# Editing a minibinder against a bacterial hydrogenase expression/formation protein

The target is a bacterial hydrogenase expression/formation protein.

Target sequence: MMANRKRKKALVLGIGNILLRDEGLGVRAIEYFEGHFSFGPDVVCLDGGTSGLGLLSYIEDYSHIIIVDAVAANGAPGKIFRIPGEEVQKWPALKPSTAHQIGLRDLLAIAKFQGLSPELMIIGVIPKDISVGLKLTPEIKKAVPLAAKAIGEELQKFGFKIEAKKKHA

Starting binder: MKLSIEEYRKKFLEFMDEADEISKNAESKEELEEKLEKLAKKFMKLYREAKKDGYAEFADFYSNRYQKDYKKFERRLKR

The predicted pose of the binder on its target:
């Protein structure tokens, strides 16, 4: 019964490969979030790249985690899903179209078997184009600010203080 | 014939060096983006070859390094 013993601390983890166009959207969303929102030192944003199981050590230090990632699901490119961690294994629309999605399920299963039980939310966005390239498609470029707003909303639901930045603040 | 891990390491480091030279010598944001995108296409080809050869964690290490370097260059061009 060691869960939640640590101080309340949130990790916002962006997953993906920015060299594969829309597959980097998780990384771009946390960059947008950092640039447009203010938060205390109890919220940490991290570019997780495509490290897979190497991310487990980050999970150990946080009571609350938001993961932002491209997901293969039914719907139009740019559609945003909010998936509580307890629903990941029940998520019927997850398609194995991106390599790192399989790693996320495994990562969460291993964390659970190690007794780690952070409050977890996954913000998933349907990509349009994951070919090699440095630019997001227009659809995903528009979705990135919306995903960043979702990050802020979910952190607020967890009880963290999040405010939109003011240009002269 | 598949390359050894040491042969892959040498090739990945050459891509890192080339990215550094591009960032030193590019005279505009547009030139930098164009040259780094061309390099990224070659890099991703090597990355995929390394993954097929069973070196997935090794390839991911260099992919993540390349991405960090690109983001650093990208920030320098932001005005």
């Amino acid at each position: 019964m060691m869960a939640n013993r640590k101080r309340k601390k949130a990790l916002v983890l962006g997953i993906g490969n920015i060299l594969l166009r829309d597959e980097g959207l998780g990384v771009r969303a946390i960059e947008y979030f950092e640039g447009h929102f203010s938060f205390g030192p109890d919220v940490v944003c991290l570019d997780g790249g495509t490290s897979g199981l190497g991310l487990l050590s980050y999970i150990e230090d946080y009571s609350h985690i938001i993961i932002v990632d491209a997901v293969a699901a039914n719907g139009a490119p740019g559609k945003i899903f909010r998936i509580p961690g307890e629903e990941v294994q029940k998520w019927p629309a997850l398609k194995p179209s991106t390599a790192h999605q399989i790693g996320l399920r495994d990562l969460l299963a291993i964390a659970k078997f190690q007794g780690l039980s952070p409050e977890l939310m996954i913000i998933g966005v349907i990509p349009k184009d994951i070919s090699v390239g440095l630019k997001l498609t227009p659809e995903i470029k528009k979705a990135v600010p919306l995903a960043a707003k979702a990050i802020g909303e979910e952190l607020q639901k967890f009880g963290f203080k999040i405010e939109a930045k003011k240009k002269h603040a | 014939m598949k390359l050894s891990i040491e042969e892959y390491r040498k090739k990945f480091l050459e891509f890192m060096d080339e990215a550094d030279e591009i960032s030193k010598n590019a005279e505009s944001k547009e030139e930098l983006e164009e040259k780094l995108e061309k390099l990224a296409k070659k890099f991703m080809k090597l990355y995929r070859e390394a993954k097929k050869d069973g070196y997935a964690e090794f390839a991911d290490f260099y992919s993540n390094r390349y991405q960090k370097d690109y983001k650093k260059f990208e920030r320098r061009l932001k005005r």

Every structure and binding effect here is a computational prediction, with no experimental measurement behind it.

## Trial 1: E33D

We begin with E33D, which leaves predicted affinity about the same. Binder residue 33, in helix 2, only grazes target L134 and K135 whichever acid it carries. Our template, meaning the best design so far, remains the starting sequence.

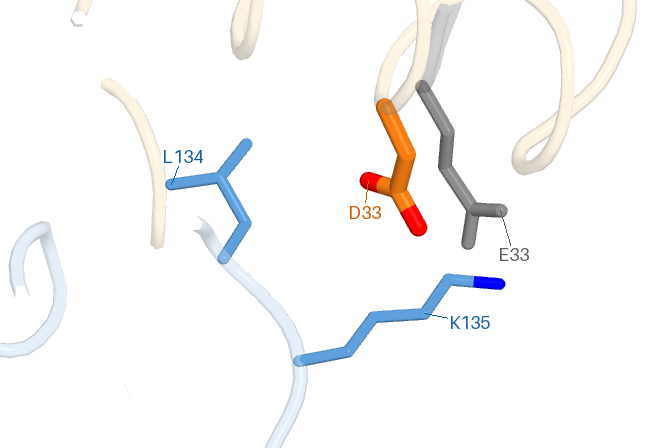
E33D beside target L134 and K135, with the old side chain gray, the new one orange and target residues blue. In every panel, a dashed line is a polar contact in that particular model; the text follows the consensus of the predictions, so the two can differ.

## Trial 2: S63L

S63L, in binder helix 3, is predicted to be harmless. Serine hardly reaches target N17 and L19, while leucine rests against both and against T50. Binder Q67, however, loses touch with N17 and L19 and hydrogen-bonds to target D47 instead. Gains and losses may cancel, and we keep serine.

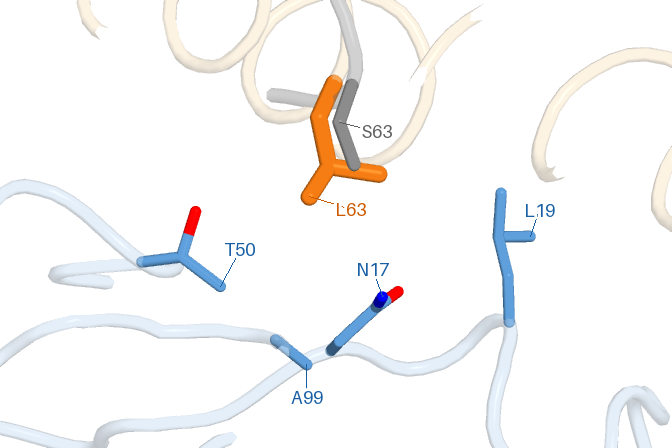
S63L with target N17, L19, T50 and A99.

## Trial 3: D60H

With D60H, the design scores level with the template. Histidine, in helix 3, hydrogen-bonds to target T50, which aspartate only brushes, but binder N64 loses its bond to target S51. This looks like an even trade, and the template stands.

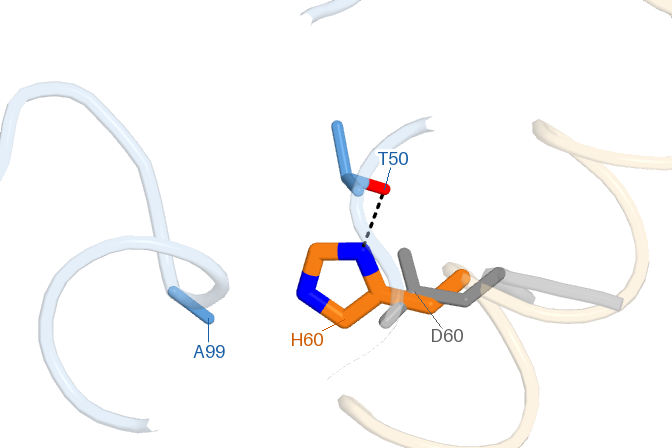
D60H with target T50 and A99.

## Trial 4: E37H and M44F

Next come E37H and M44F, both in helix 2, and predicted affinity is lower. E37 lies against target G133 and L134, which histidine only skims. M44 covers target L19, L20 and V132, and the rigid phenylalanine lets go of L19. Either loss could be responsible, and neither edit is kept.

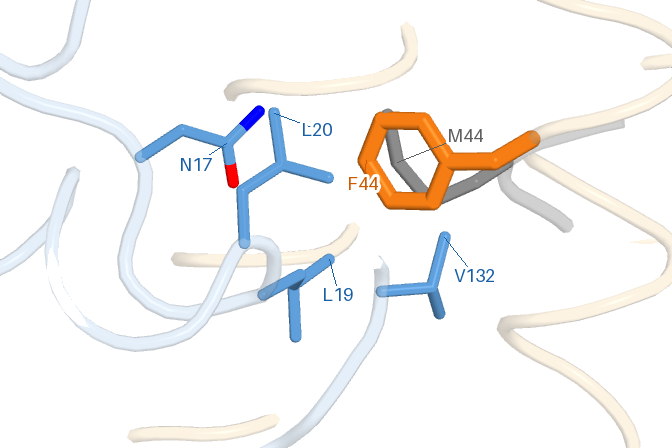
M44F with target N17, L19, L20 and V132.

## Trial 5: D60P and Y66F

Together, D60P and Y66F are predicted to impair binding severely. In the template, D60 sits near target T50 and Y66 leans on L19, but the edited binder cannot be placed reliably enough to compare contacts. Proline lacks the backbone NH that helical hydrogen bonding uses, so it may disturb helix 3, though this pair cannot settle the matter. We discard both.

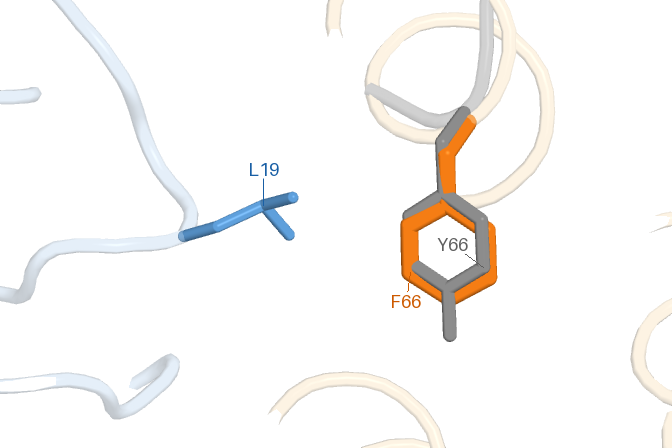
Y66F with target L19.

## Trial 6: S63N and Y66F

The pair S63N and Y66F is computed to be favorable. Asparagine hydrogen-bonds to target N17, which serine scarcely reaches, and phenylalanine keeps tyrosine's contact with the nonpolar L19. Binder Q67 again leaves N17 and L19 and bonds to target D47, while binder K71 settles against target E31.

We cannot divide the credit, but Y66F is evidently tolerated here, which points to proline as the trouble in trial 5. Both edits enter the template.

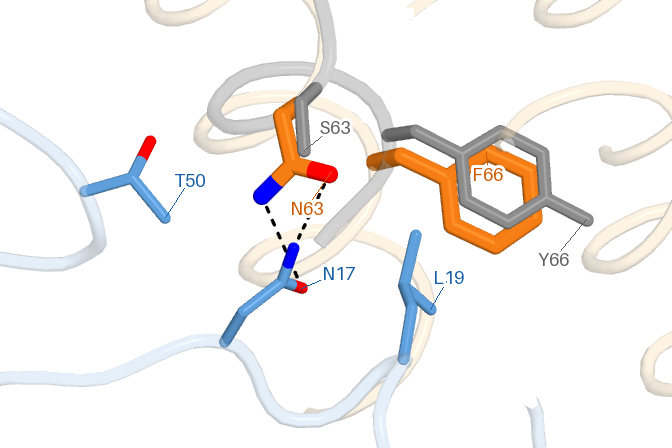
S63N and Y66F with target N17, L19 and T50.

## Trial 7: Q67L

Q67L is predicted to be harmful. The binder's glutamine touches target I18 and hydrogen-bonds to its backbone and to D47. Leucine fits against N17, I18 and L19, but its side chain cannot form those bonds, plausibly leaving polar target groups without a partner. Glutamine stays.

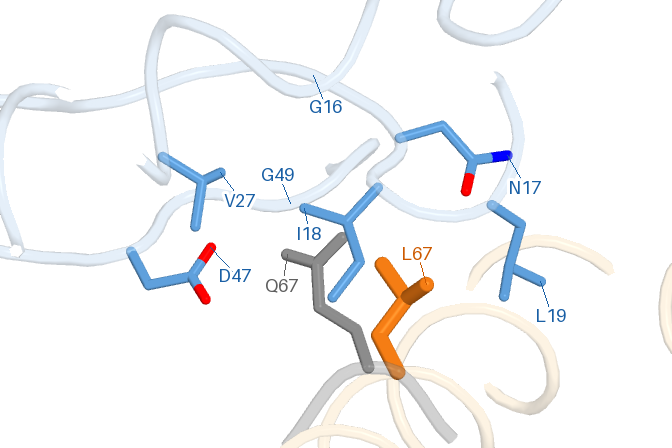
Q67L with target G16, N17, I18, L19, V27, D47 and G49.

## Trial 8: N63Y

N63Y scores below the template. Tyrosine replaces the hydrogen bond to target N17 with bonds to the backbone of G16 and I18, and it presses against N17, L19, G49 and T50.

But look at its neighbors. Binder N64 and Q67 lose their bonds to the backbone of target T50 and I18, respectively, and K71 leaves target V27. The large ring seems to gain contacts at their expense, so we retain asparagine.

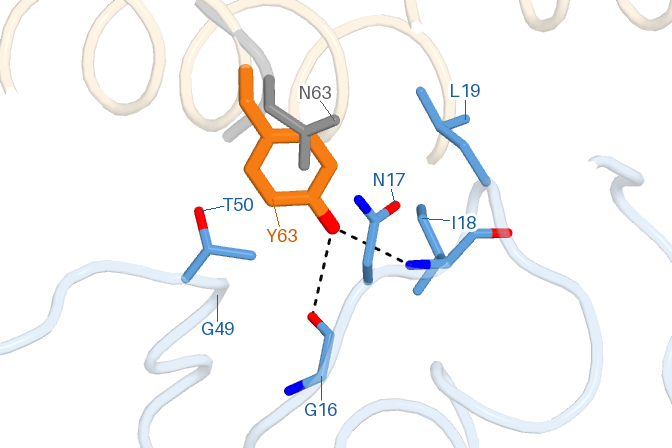
N63Y with target G16, N17, I18, L19, G49 and T50.

## Trial 9: D60S and Q67V

Combining D60S with Q67V makes little difference to predicted affinity. D60 hydrogen-bonds to target T50 in this template, and serine keeps that bond while also reaching the T50 backbone. Valine gives up glutamine's bonds to target I18 and D47 but touches I18 and L19.

Perhaps serine offsets a loss, or perhaps valine fits better than leucine. We cannot tell, and neither edit goes forward.

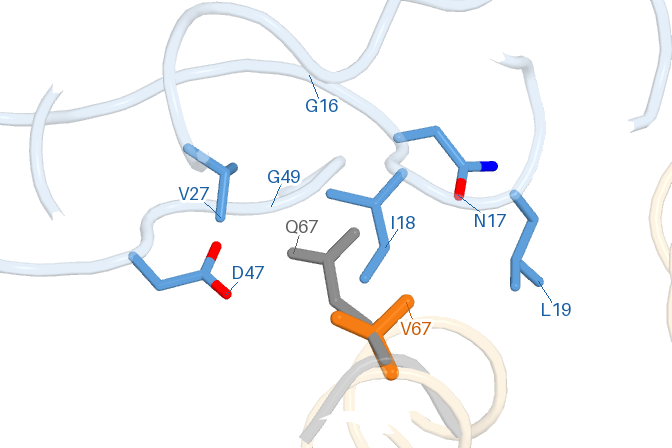
Q67V with target G16, N17, I18, L19, V27, D47 and G49.

## Trial 10: M44L

M44L is computed to be neutral. Leucine covers the same target patch as methionine, namely L19, L20 and V132, so a similarly sized nonpolar side chain apparently serves as well. The template keeps methionine.

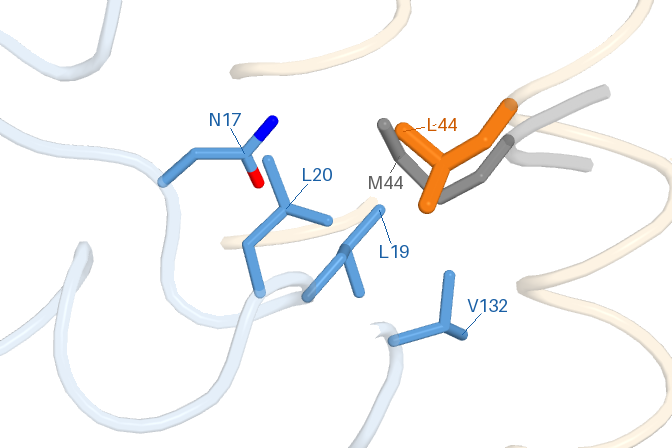
M44L with target N17, L19, L20 and V132.

## Trial 11: M44E

For M44E, predicted affinity is lower. Glutamate holds on to target V132 but loses L19 and L20, and a new bond from binder Q67 to the backbone of target G16 does not make up for it. A charged group probably suits this oily patch poorly, so we drop the edit.

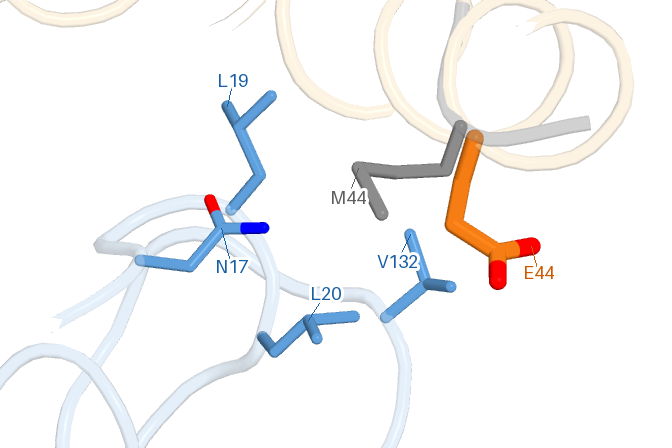
M44E with target N17, L19, L20 and V132.

## Trial 12: E33D

E33D returns, now alongside N63 and F66, and is predicted to be helpful. Both acids still only graze target L134 and K135, while binder K71 loses its contact with target I18 and its salt bridge to E31. These contacts do not explain the gain, or why it is absent in trial 1. D33 joins the template.

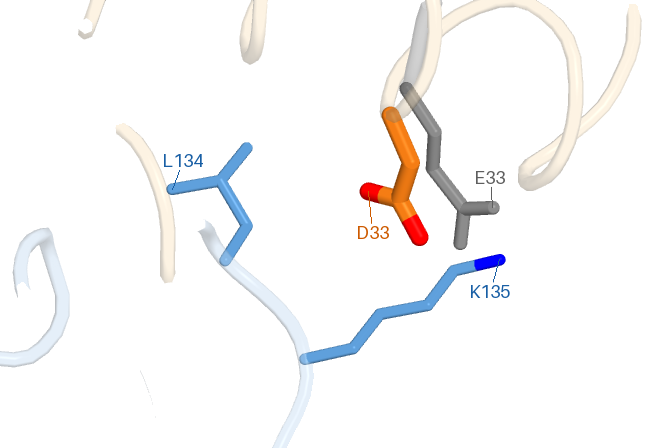
E33D with target L134 and K135.

## Trial 13: A40V

A40V, in helix 2, is predicted to improve binding. Alanine hardly reaches target L19 and V132, whereas valine nestles against L19 and L134. Binder D33 and L36 also close in on L134, and K71 regains its salt bridge to target E31, although E37 leaves target G133.

The extra methyl groups likely fill a space between the target's leucines. We carry V40 forward.

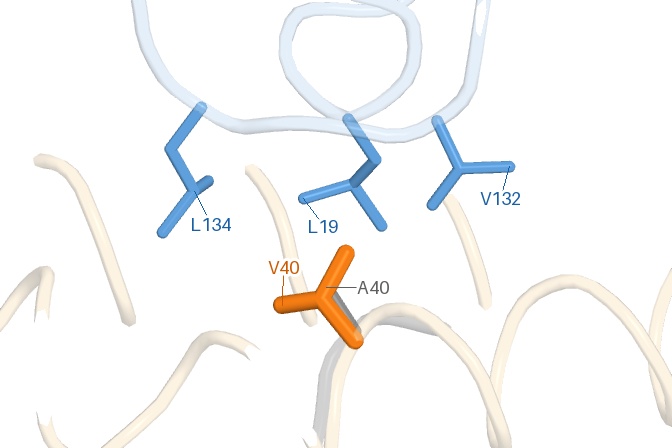
A40V with target L19, V132 and L134.

## Trial 14: K51N and N63D

K51N with N63D is computed to be unfavorable. Binder residue 51, in helix 2, stays at the fringe of target A99. Aspartate 63 keeps the hydrogen bond to target N17, but binder D60 loses its bond to T50.

The new acid may repel D60, one helical turn away, though removing the lysine could also matter. The template is unchanged.

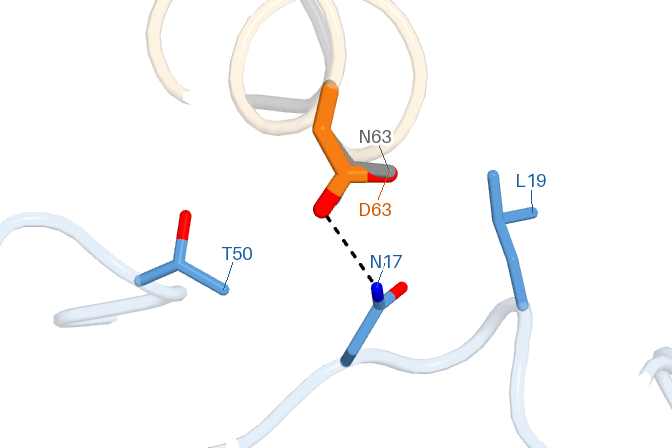
N63D with target N17, L19 and T50.

## Trial 15: E34D

Predicted affinity holds steady with E34D. The helix 2 glutamate has no lasting contact with the target, while aspartate forms a salt bridge with target K135. Water may compete for these charges, leaving little net gain. We keep E34.

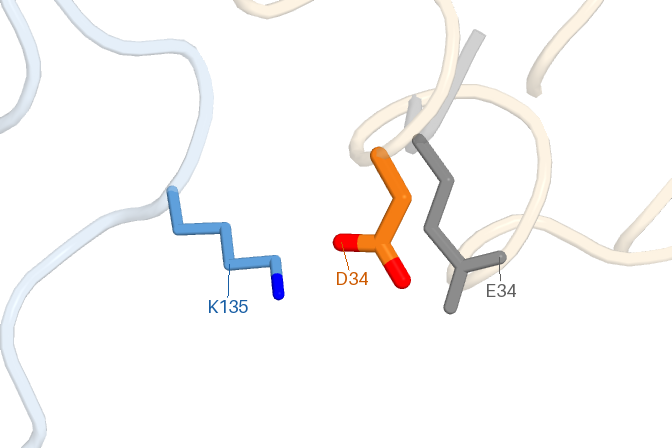
E34D with target K135.

## Trial 16: R48F and D60N

R48F and D60N together score on a par with the template. Phenylalanine, in helix 2, rests on target L20, which arginine only brushes. Asparagine preserves aspartate's contacts with target T50 and adds a bond to its backbone. The added contacts bring no evident benefit, and neither edit is adopted.

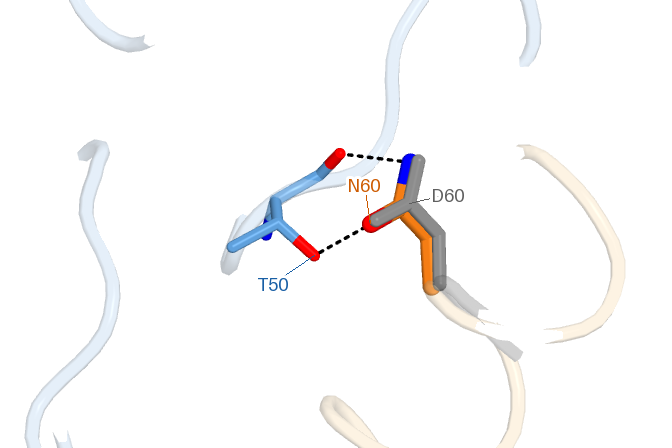
D60N with target T50.

## Trial 17: E30D

E30D is predicted to be harmless. This helix 2 position goes from no stable contact to a faint one with target K135, probably too peripheral to matter. The template stays as it is.

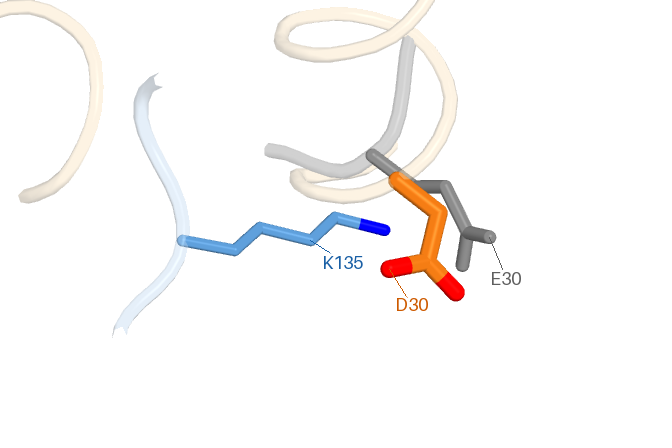
E30D with target K135.

## The final design

The best design is the one from trial 13, carrying E33D, A40V, S63N and Y66F. Its predicted affinity is far higher than that of the starting binder, and its interface is modelled with confidence.

Final binder: MKLSIEEYRKKFLEFMDEADEISKNAESKEELDEKLEKLVKKFMKLYREAKKDGYAEFADFYNNRFQKDYKKFERRLKR

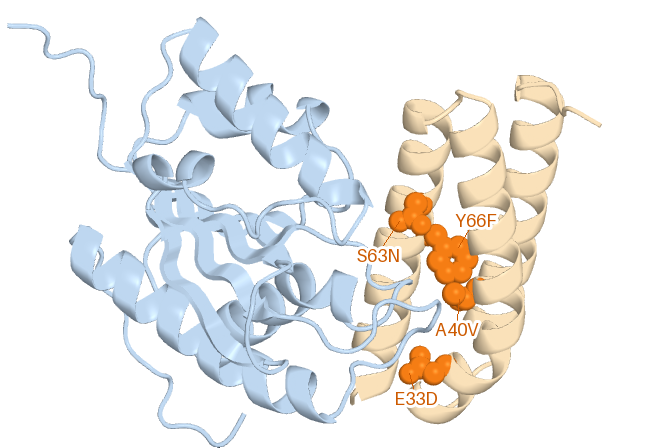
The final complex, with the target pale blue, the binder pale orange and side chains that differ from the start as orange spheres.

## What this target wants from a binder

The predictions favor nonpolar cover for target L19, L20, V132 and L134, supplied by binder L36, V40, F43, M44, F66 and Y70. Valine does better than alanine at 40, and methionine or leucine suits 44.

Along helix 3, they favor modestly sized hydrogen-bonding side chains. Binder N63 meets target N17, D60 meets T50, N64 meets T50 and S51, and Q67 reaches D47 and the backbone of G16 and I18. Further along, binder K71 pairs with target E31 and D47, and E74 with R28, although no trial edits these two positions. At the rim, aspartate at 33 is favored only in the later template, and shortening the acids at 30 and 34 gains nothing.

The predictions argue against glutamate at 44, tyrosine at 63 and leucine at 67. Proline at 60, phenylalanine at 44 and aspartate at 63 are also suspect, though each appears only with another edit. Above all, judge a new contact together with what its neighbors give up.